# A minibinder against a bacterial peroxiredoxin

The target is a peroxiredoxin from the candidate phyla of Bacteria.

Target sequence: MSGGAGVSGEAGSVPDTAPVVVLISADPRRSHRANEAMRIGLGVVAGENDVTFVLTGPGVHLLDADTDELVDGDDIARFRANLRALGIPFHVEADAIPSDADWNADRHEVVPITRERIAELVRQGRRFLAF

Starting binder: PTNVEILIFNASKSYEDELKKIMKEEGFPGIKLTVYSSEYYKGDPYSKEEIIKMFKNALSLLN

Co-folded model of the target and the binder:
Amino acid sequence: MSGGAGVSGEAGSVPDTAPVVVLISADPRRSHRANEAMRIGLGVVAGENDVTFVLTGPGVHLLDADTDELVDGDDIARFRANLRALGIPFHVEADAIPSDADWNADRHEVVPITRERIAELVRQGRRFLAF
Amino acid sequence: PTNVEILIFNASKSYEDELKKIMKEEGFPGIKLTVYSSEYYKGDPYSKEEIIKMFKNALSLLN
Repeated sequence: MSGGAGVSGEAGSVPDTAPVVVLISADPRRSHRANEAMRIGLGVVAGENDVTFVLTGPGVHLLDADTDELVDGDDIARFRANLRALGIPFHVEADAIPSDADWNADRHEVVPITRERIAELVRQGRRFLAF
Repeated sequence: PTNVEILIFNASKSYEDELKKIMKEEGFPGIKLTVYSSEYYKGDPYSKEEIIKMFKNALSLLN
């Protein structure tokens, strides 16, 4: 419906319900920033309408099946399970997806997207949290 | 992208002027920037170089 809402006759009265975009580019194998993004993003879900999680570059490793290899991996596994229970997918930069068969072996919901689509998501959102 | 706010966590507030300069150079002078210090997360803030690299990458996704 995004195309139908572009110049809607209620643009001035439309509530600002655009999603918050959490962009995760930090490598969870080397940095705790990806776990911080998950914790903050889930907090925004509790206080906001919608959150869109976007994984780019090395941030895609958030979905590695072996969470013991990730910084704060137990927290990451718990946060991923919470998002699955809420039906919230990960939007993942298609060109960054590794060929490793173990990547996303737990089969979390993934929406592969292009850099152009990432730009669209951020422009449609109200807040852009970068990690 | 009017009304877009970019939130940067675990960075020093002293980086803010340079991040704002980068936004202007990349063509996004109207975006609101909020920088949160490491006080929300233990340890020192990430280096300016690391934050700038992440920030430029994030901005490049908007082009």

All structures and binding outcomes described here come from computer prediction, and none has been measured.

## The first strand and the last helix

The first variant puts alanine in place of the binder's Glu5 and asparagine in place of Ser60. Predicted affinity is essentially unchanged, and the starting binder remains the working design. Ala5, just before the first strand, gives up a salt bridge to the target's Arg127 but keeps the backbone hydrogen bonds to Arg126 and Phe128. Asn60, in the last helix, loses serine's hydrogen bond to the target's Arg115. Neither side-chain bond seems essential in this pose.

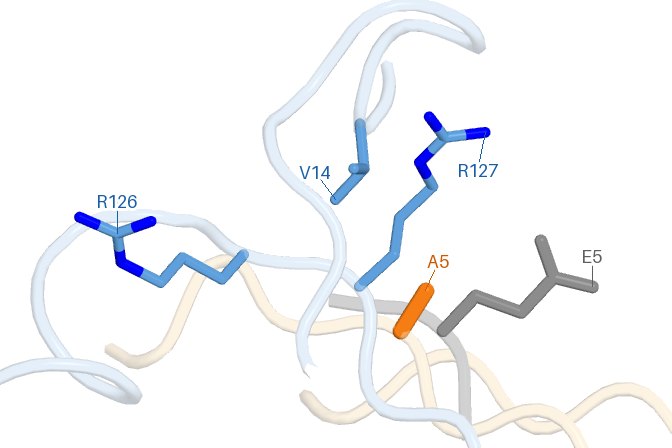
Alanine in place of Glu5 near the target's Arg126 and Arg127, with the old side chain gray, the new one orange and target residues blue. Each close-up shows one of several predicted models, with close polar atoms joined by dashes; a bond that most other predictions lack is treated as absent in the text.

With aspartate in place of Asn57, also in the last helix, predicted binding holds level and the swap is left behind. Asn57 only grazes the target's Ser25, Thr56 and Arg115. Aspartate makes no lasting contact, despite the positive charge nearby.

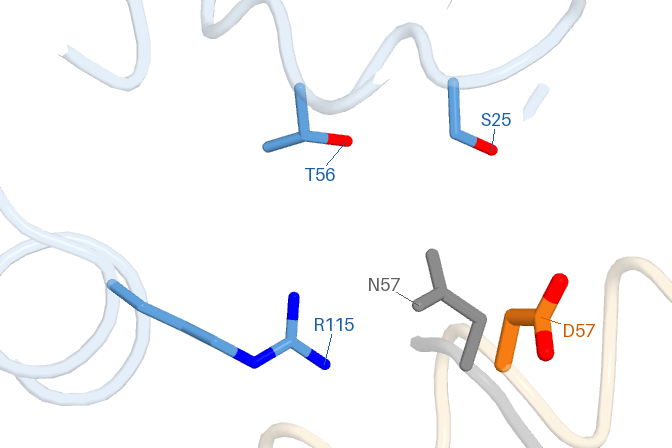
Aspartate in place of Asn57, with the target's Ser25, Thr56 and Arg115.

Phenylalanine in place of Leu7, together with proline in place of Leu61, is predicted to bind worse and is discarded. Leu7 lies against the target's Arg127 and Leu129, while Leu61 rests on Leu23, Arg115 and Ile118. The variant cannot be placed reliably on the target. Proline may distort the helix, or the larger ring may crowd the strand.

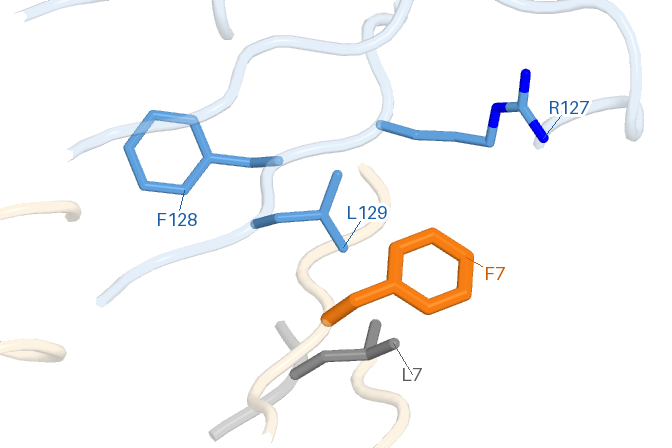
Phenylalanine in place of Leu7, with the target's Arg127, Phe128 and Leu129.

Asparagine in place of Leu61, on its own, leaves predicted affinity about where it was, and leucine stays. The amide no longer reaches the target's Leu23, but it still touches Ile118 and forms a hydrogen bond to Arg115. A polar bond plausibly makes up for lost hydrophobic contact.

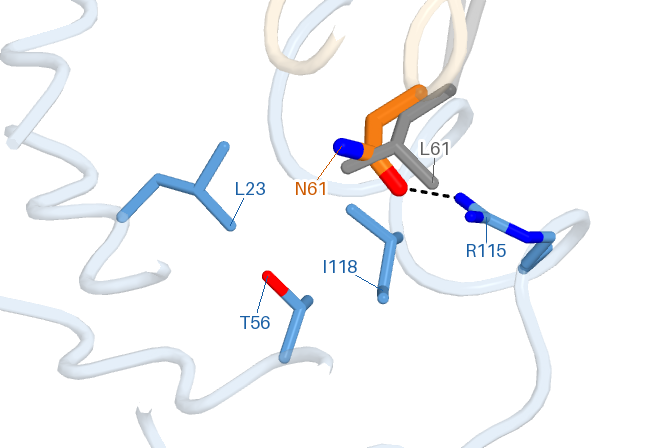
Asparagine in place of Leu61, with the target's Leu23, Thr56, Arg115 and Ile118.

A variant with phenylalanine in place of both Glu5 and Leu61 draws even in the prediction and is not adopted. Phe61 keeps leucine's partners and adds the target's Thr56, so there is room for a ring. Phe5 loses the salt bridge to Arg127 and the backbone bond to Arg126, which may offset any gain.

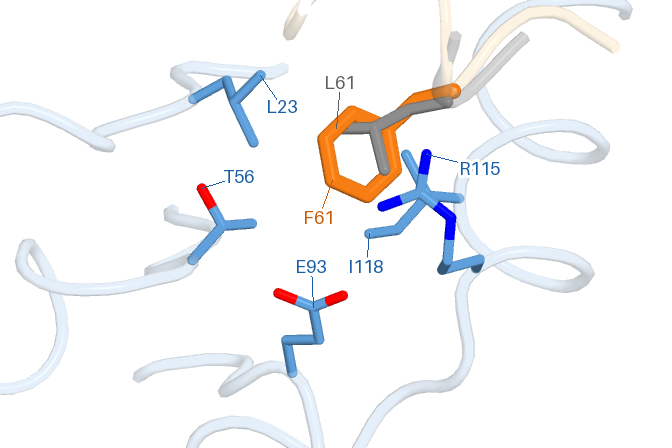
Phenylalanine in place of Leu61, with the target's Leu23, Thr56, Arg115 and Ile118.

With leucine in place of Glu5 and lysine in place of Leu61, predicted affinity falls, and both swaps are dropped. No dependable pose emerges. Since position 5 has tolerated alanine and phenylalanine, suspicion rests more on lysine, which would bring a positive charge to a largely hydrophobic patch beside the target's Arg115.

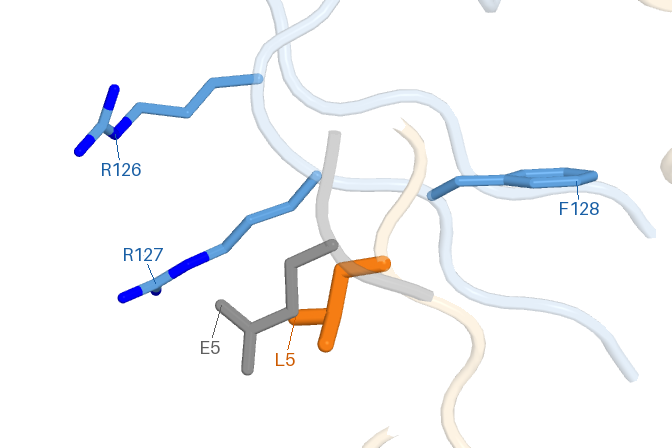
Leucine in place of Glu5, laid onto the earlier design's pose beside the target's Arg126, Arg127 and Phe128.

## Along the paired strands

Glycine in place of Asn10, at the far end of the binder's first strand, comes out ahead in the prediction and becomes the working design. The hydrogen bond from asparagine to the target's His32 disappears, and glycine merely brushes Arg33. Elsewhere, the binder's Pro1 meets the target's Arg123, while Leu61 leaves Ile118. These contacts do not readily explain the gain; removing the side chain may relieve crowding or free the backbone.

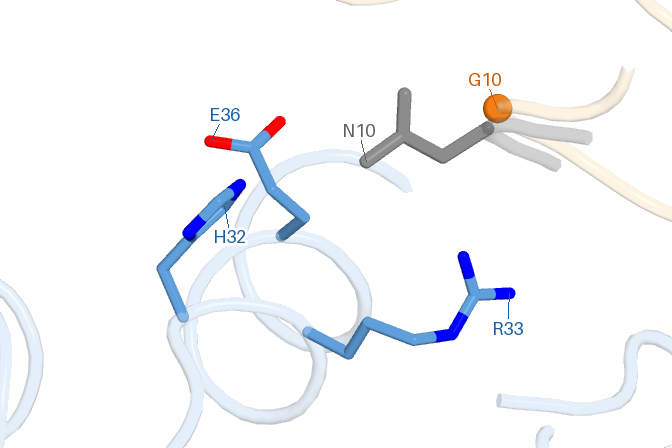
Glycine in place of Asn10, with the target's His32, Arg33 and Glu36.

Next come methionine in place of Leu7 and proline in place of Ala58. Predicted binding is far weaker, and neither is kept. Ala58 normally sits against the target's Phe128, and Leu7 pairs with the target's strand, but the variant has no trustworthy pose. Proline lacks the amide hydrogen needed within a helix and is the likelier cause, though methionine is not cleared.

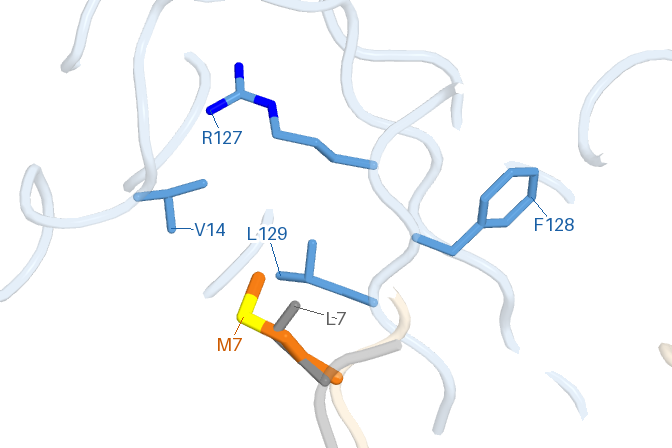
Methionine in place of Leu7, with the target's Arg127, Phe128 and Leu129.

With glutamate in place of Ile6 and lysine in place of Ser14, predicted affinity rises sharply, and this variant takes over as the working design. Position 14, in the first helix, has no stable target contact before or after. Ile6 had leaned on the target's Phe128, whereas Glu6 makes the backbone bonds to Arg126 and Phe128 that Glu5 used to make.

The pose has shifted, with the strand sliding along by one residue. Glu5 loses its salt bridge to the target's Arg127, and the binder's Thr2 and Asn3 now bond to the backbone of Arg123. Glutamate may favor this register because it suits the arginine-rich edge better than the hydrophobic face of Phe128, although neither swap is tested alone.

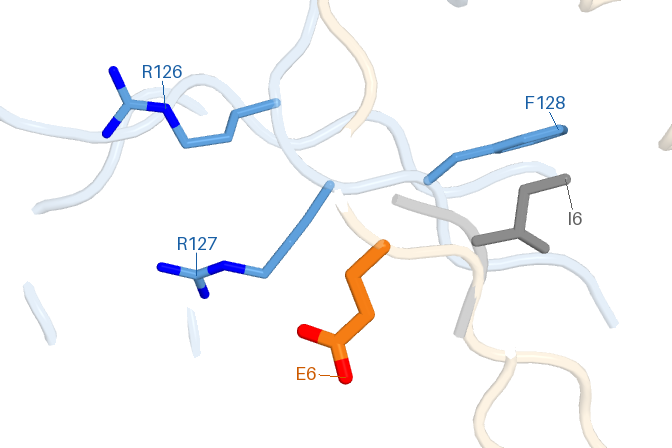
Glutamate in place of Ile6, with the target's Arg126, Arg127 and Phe128.

Threonine in place of Ile8 and phenylalanine in place of the binder's Leu33 make predicted binding stronger, and both are carried forward. Thr8, branched and strand-friendly like isoleucine, keeps the backbone bonds to the target's Phe128 and Ala130 and the contact with Leu129. Position 33, in the second strand, stays clear of the target. Glu6 gains contact with Arg127, but the source of the improvement is unclear.

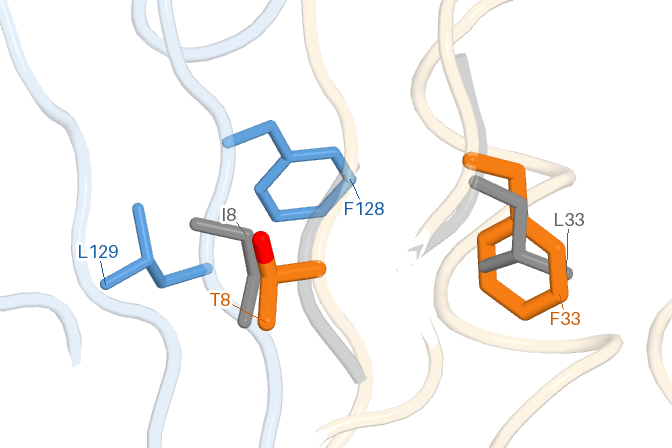
Threonine in place of Ile8 and phenylalanine in place of Leu33, with the target's Phe128 and Leu129.

## The strand and the loops around it

Valine in place of Thr8, combined with glutamine in place of Asp44, comes out behind in the prediction and is set aside. Val8 reproduces threonine's contacts. Asp44, in the loop before the last helix, had touched the target's His32 and formed a salt bridge with Arg33; neutral glutamine does neither. The binder's Ser38 and Tyr41 also lose their hydrogen bonds to the target's Glu36, which points to the loop as the trouble.

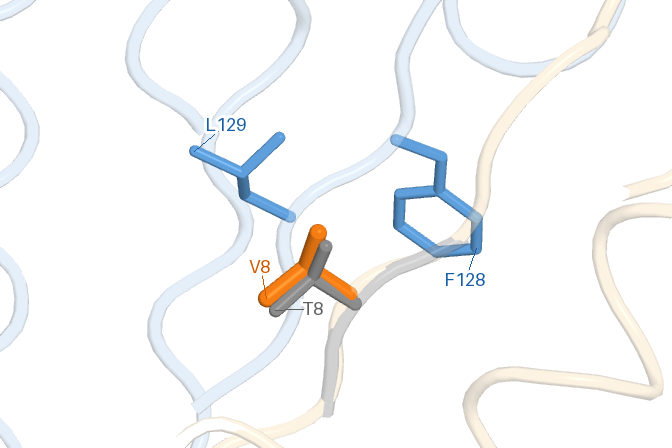
Valine in place of Thr8, with the target's Phe128 and Leu129.

Predicted affinity hardly moves with tyrosine in place of Glu6 and methionine in place of Leu62, so the working design stands. Tyr6 keeps the backbone pairing and the contact with the target's Arg127, and Met62 covers Phe128 as leucine does. The binder's Tyr41 lets go of the target's Glu36 at no evident cost. A negative charge at position 6 is apparently not needed to hold this register.

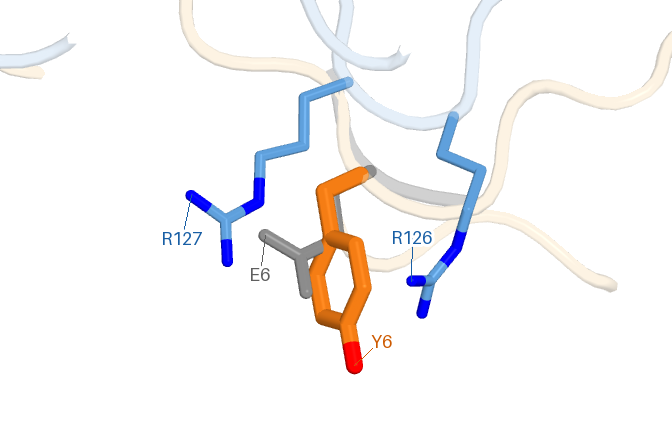
Tyrosine in place of Glu6, with the target's Arg126 and Arg127.

Aspartate in place of Glu5 and lysine in place of Phe9 cause predicted affinity to decrease steeply, and the pair is rejected. In the shifted register, Glu5 forms a salt bridge with the target's Arg126 and Phe9 rests on Ala130. The variant's pose is too uncertain to read. Aspartate may be too short for that bridge, and lysine puts a charge where a hydrophobic ring had been.

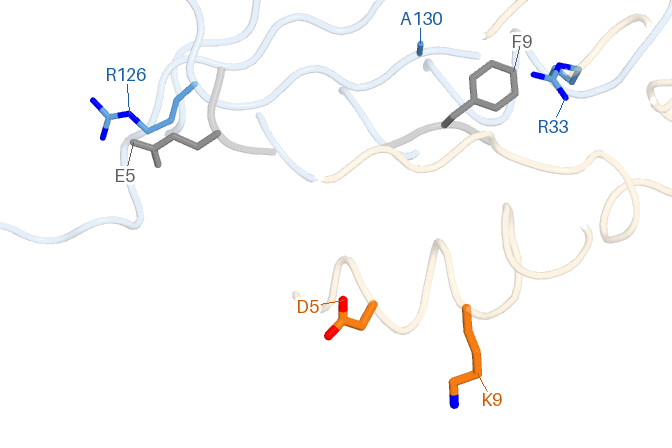
Aspartate in place of Glu5 and lysine in place of Phe9, laid onto the earlier design's pose with the target's Arg33, Arg126 and Ala130.

With isoleucine in place of both Thr2 and Thr8, the prediction is much the same, and the threonines stay. Ile2 still touches the target's Arg123 but has no hydroxyl to bond to its backbone. Ile8 matches threonine's contacts. This hints that the earlier gain owed something to the binder's Phe33, perhaps through its own fold, though no variant isolates that swap.

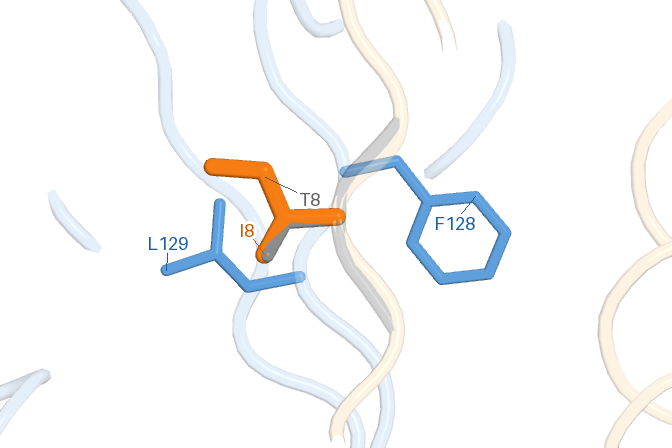
Isoleucine in place of Thr8, with the target's Phe128 and Leu129.

A variant carrying aspartate in place of Glu5 and glutamate in place of Tyr46 is predicted to bind much worse and goes no further. Tyr46 spreads across the target's Ala26, Arg30, Ser31 and Arg33 and bonds to the backbone of Asp27. In the variant's different pose, Glu46 touches His32 and pairs with Arg33, while Asp5 trades Arg126 for Arg127. New salt bridges seem a poor substitute for the ring's broad fit, but Asp5, common to this variant and the Lys9 one, may also be responsible.

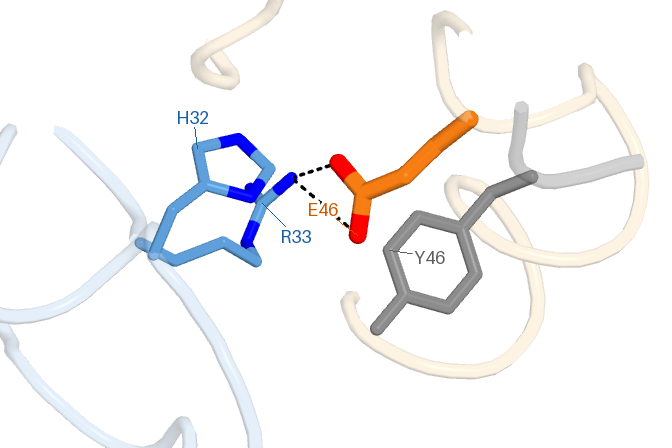
Glutamate in place of Tyr46, with the old binder laid onto the new pose beside the target's His32 and Arg33.

Valine in place of Thr8, now alone, makes no real difference to predicted binding, and threonine is retained. Valine has nearly the same shape and preserves the contacts with the target's Phe128, Leu129 and Ala130. The hydroxyl thus appears dispensable, and the earlier loss with Val8 and Gln44 is best attributed to glutamine.

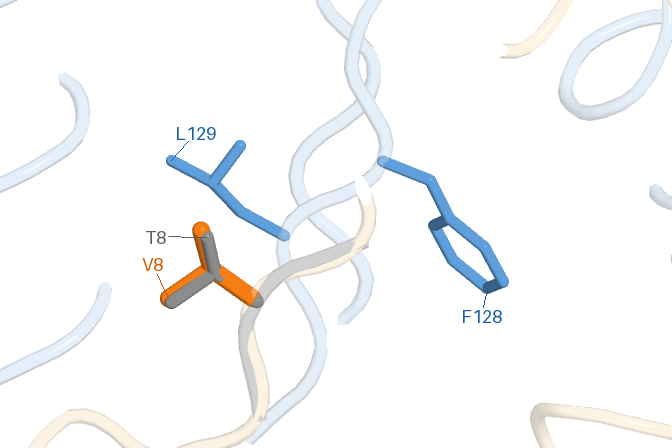
Valine in place of Thr8 as a single swap, with the target's Phe128 and Leu129.

With glutamine in place of Asp44 and methionine in place of Ser60, predicted binding is weaker, and the working design is unchanged. Gln44 touches the target's Arg33 without a salt bridge, and the bonds from the binder's Ser38 and Tyr41 to Glu36 vanish again. Met60 loses the hydrogen bond to the target's Arg115 and may contribute, but the repeated pattern suggests that Asp44 steadies this region.

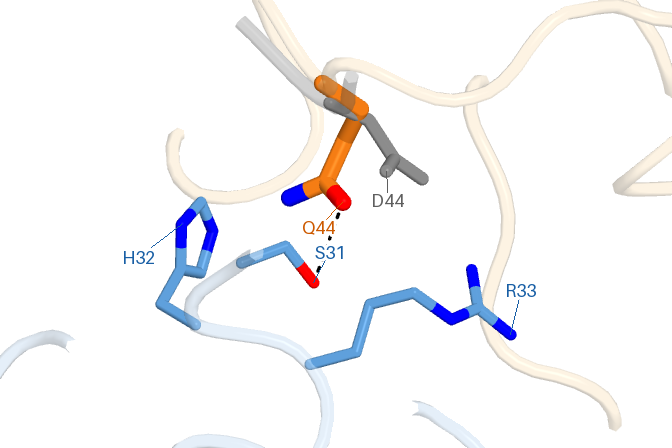
Glutamine in place of Asp44, with the target's Ser31, His32 and Arg33.

## What the target asks of a binder

The best design carries Glu6, Thr8, Gly10, Lys14 and Phe33. It is predicted to bind far better than the starting binder, with a confidently modelled interface.

Final binder: PTNVEELTFGASKKYEDELKKIMKEEGFPGIKFTVYSSEYYKGDPYSKEEIIKMFKNALSLLN

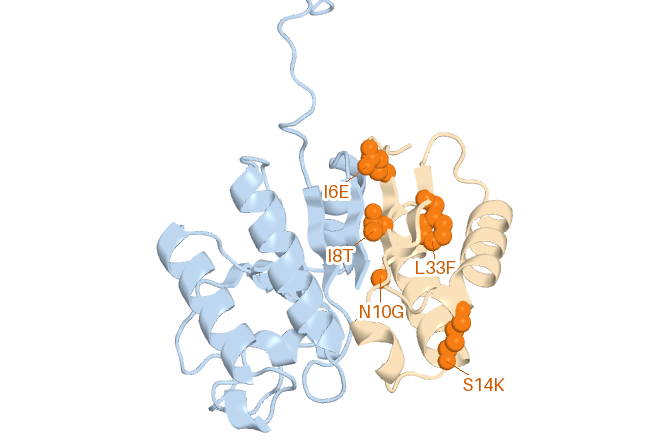
The whole final complex, with the target pale blue, the binder pale orange and side chains that differ from the start as orange spheres.

The predictions favor a binder strand that pairs with the target's Arg126, Phe128 and Ala130, with the preceding loop lying along Arg123. Binder positions 6 and 8 bond through the backbone and allow some choice: glutamate or tyrosine at 6, and a branched threonine, valine or isoleucine at 8. Glycine is preferred to asparagine at 10. Glu5 and Phe9 are best retained, though the evidence comes only from paired swaps.

Around the target's Arg33, the predictions favor a negative charge at binder position 44 and, less certainly, tyrosine at 46. In the last helix, hydrophobic residues at 58 and 62 cover the target's Phe128, while position 61 faces Leu23, Arg115 and Ile118 and accepts leucine, phenylalanine or asparagine, at least in the original pose.

The swaps to avoid, judging from variants with weaker predicted binding, are proline in that helix, lysine at 9 or 61, aspartate at 5, and any that, like glutamine at 44, removes the charge facing the target's Arg33.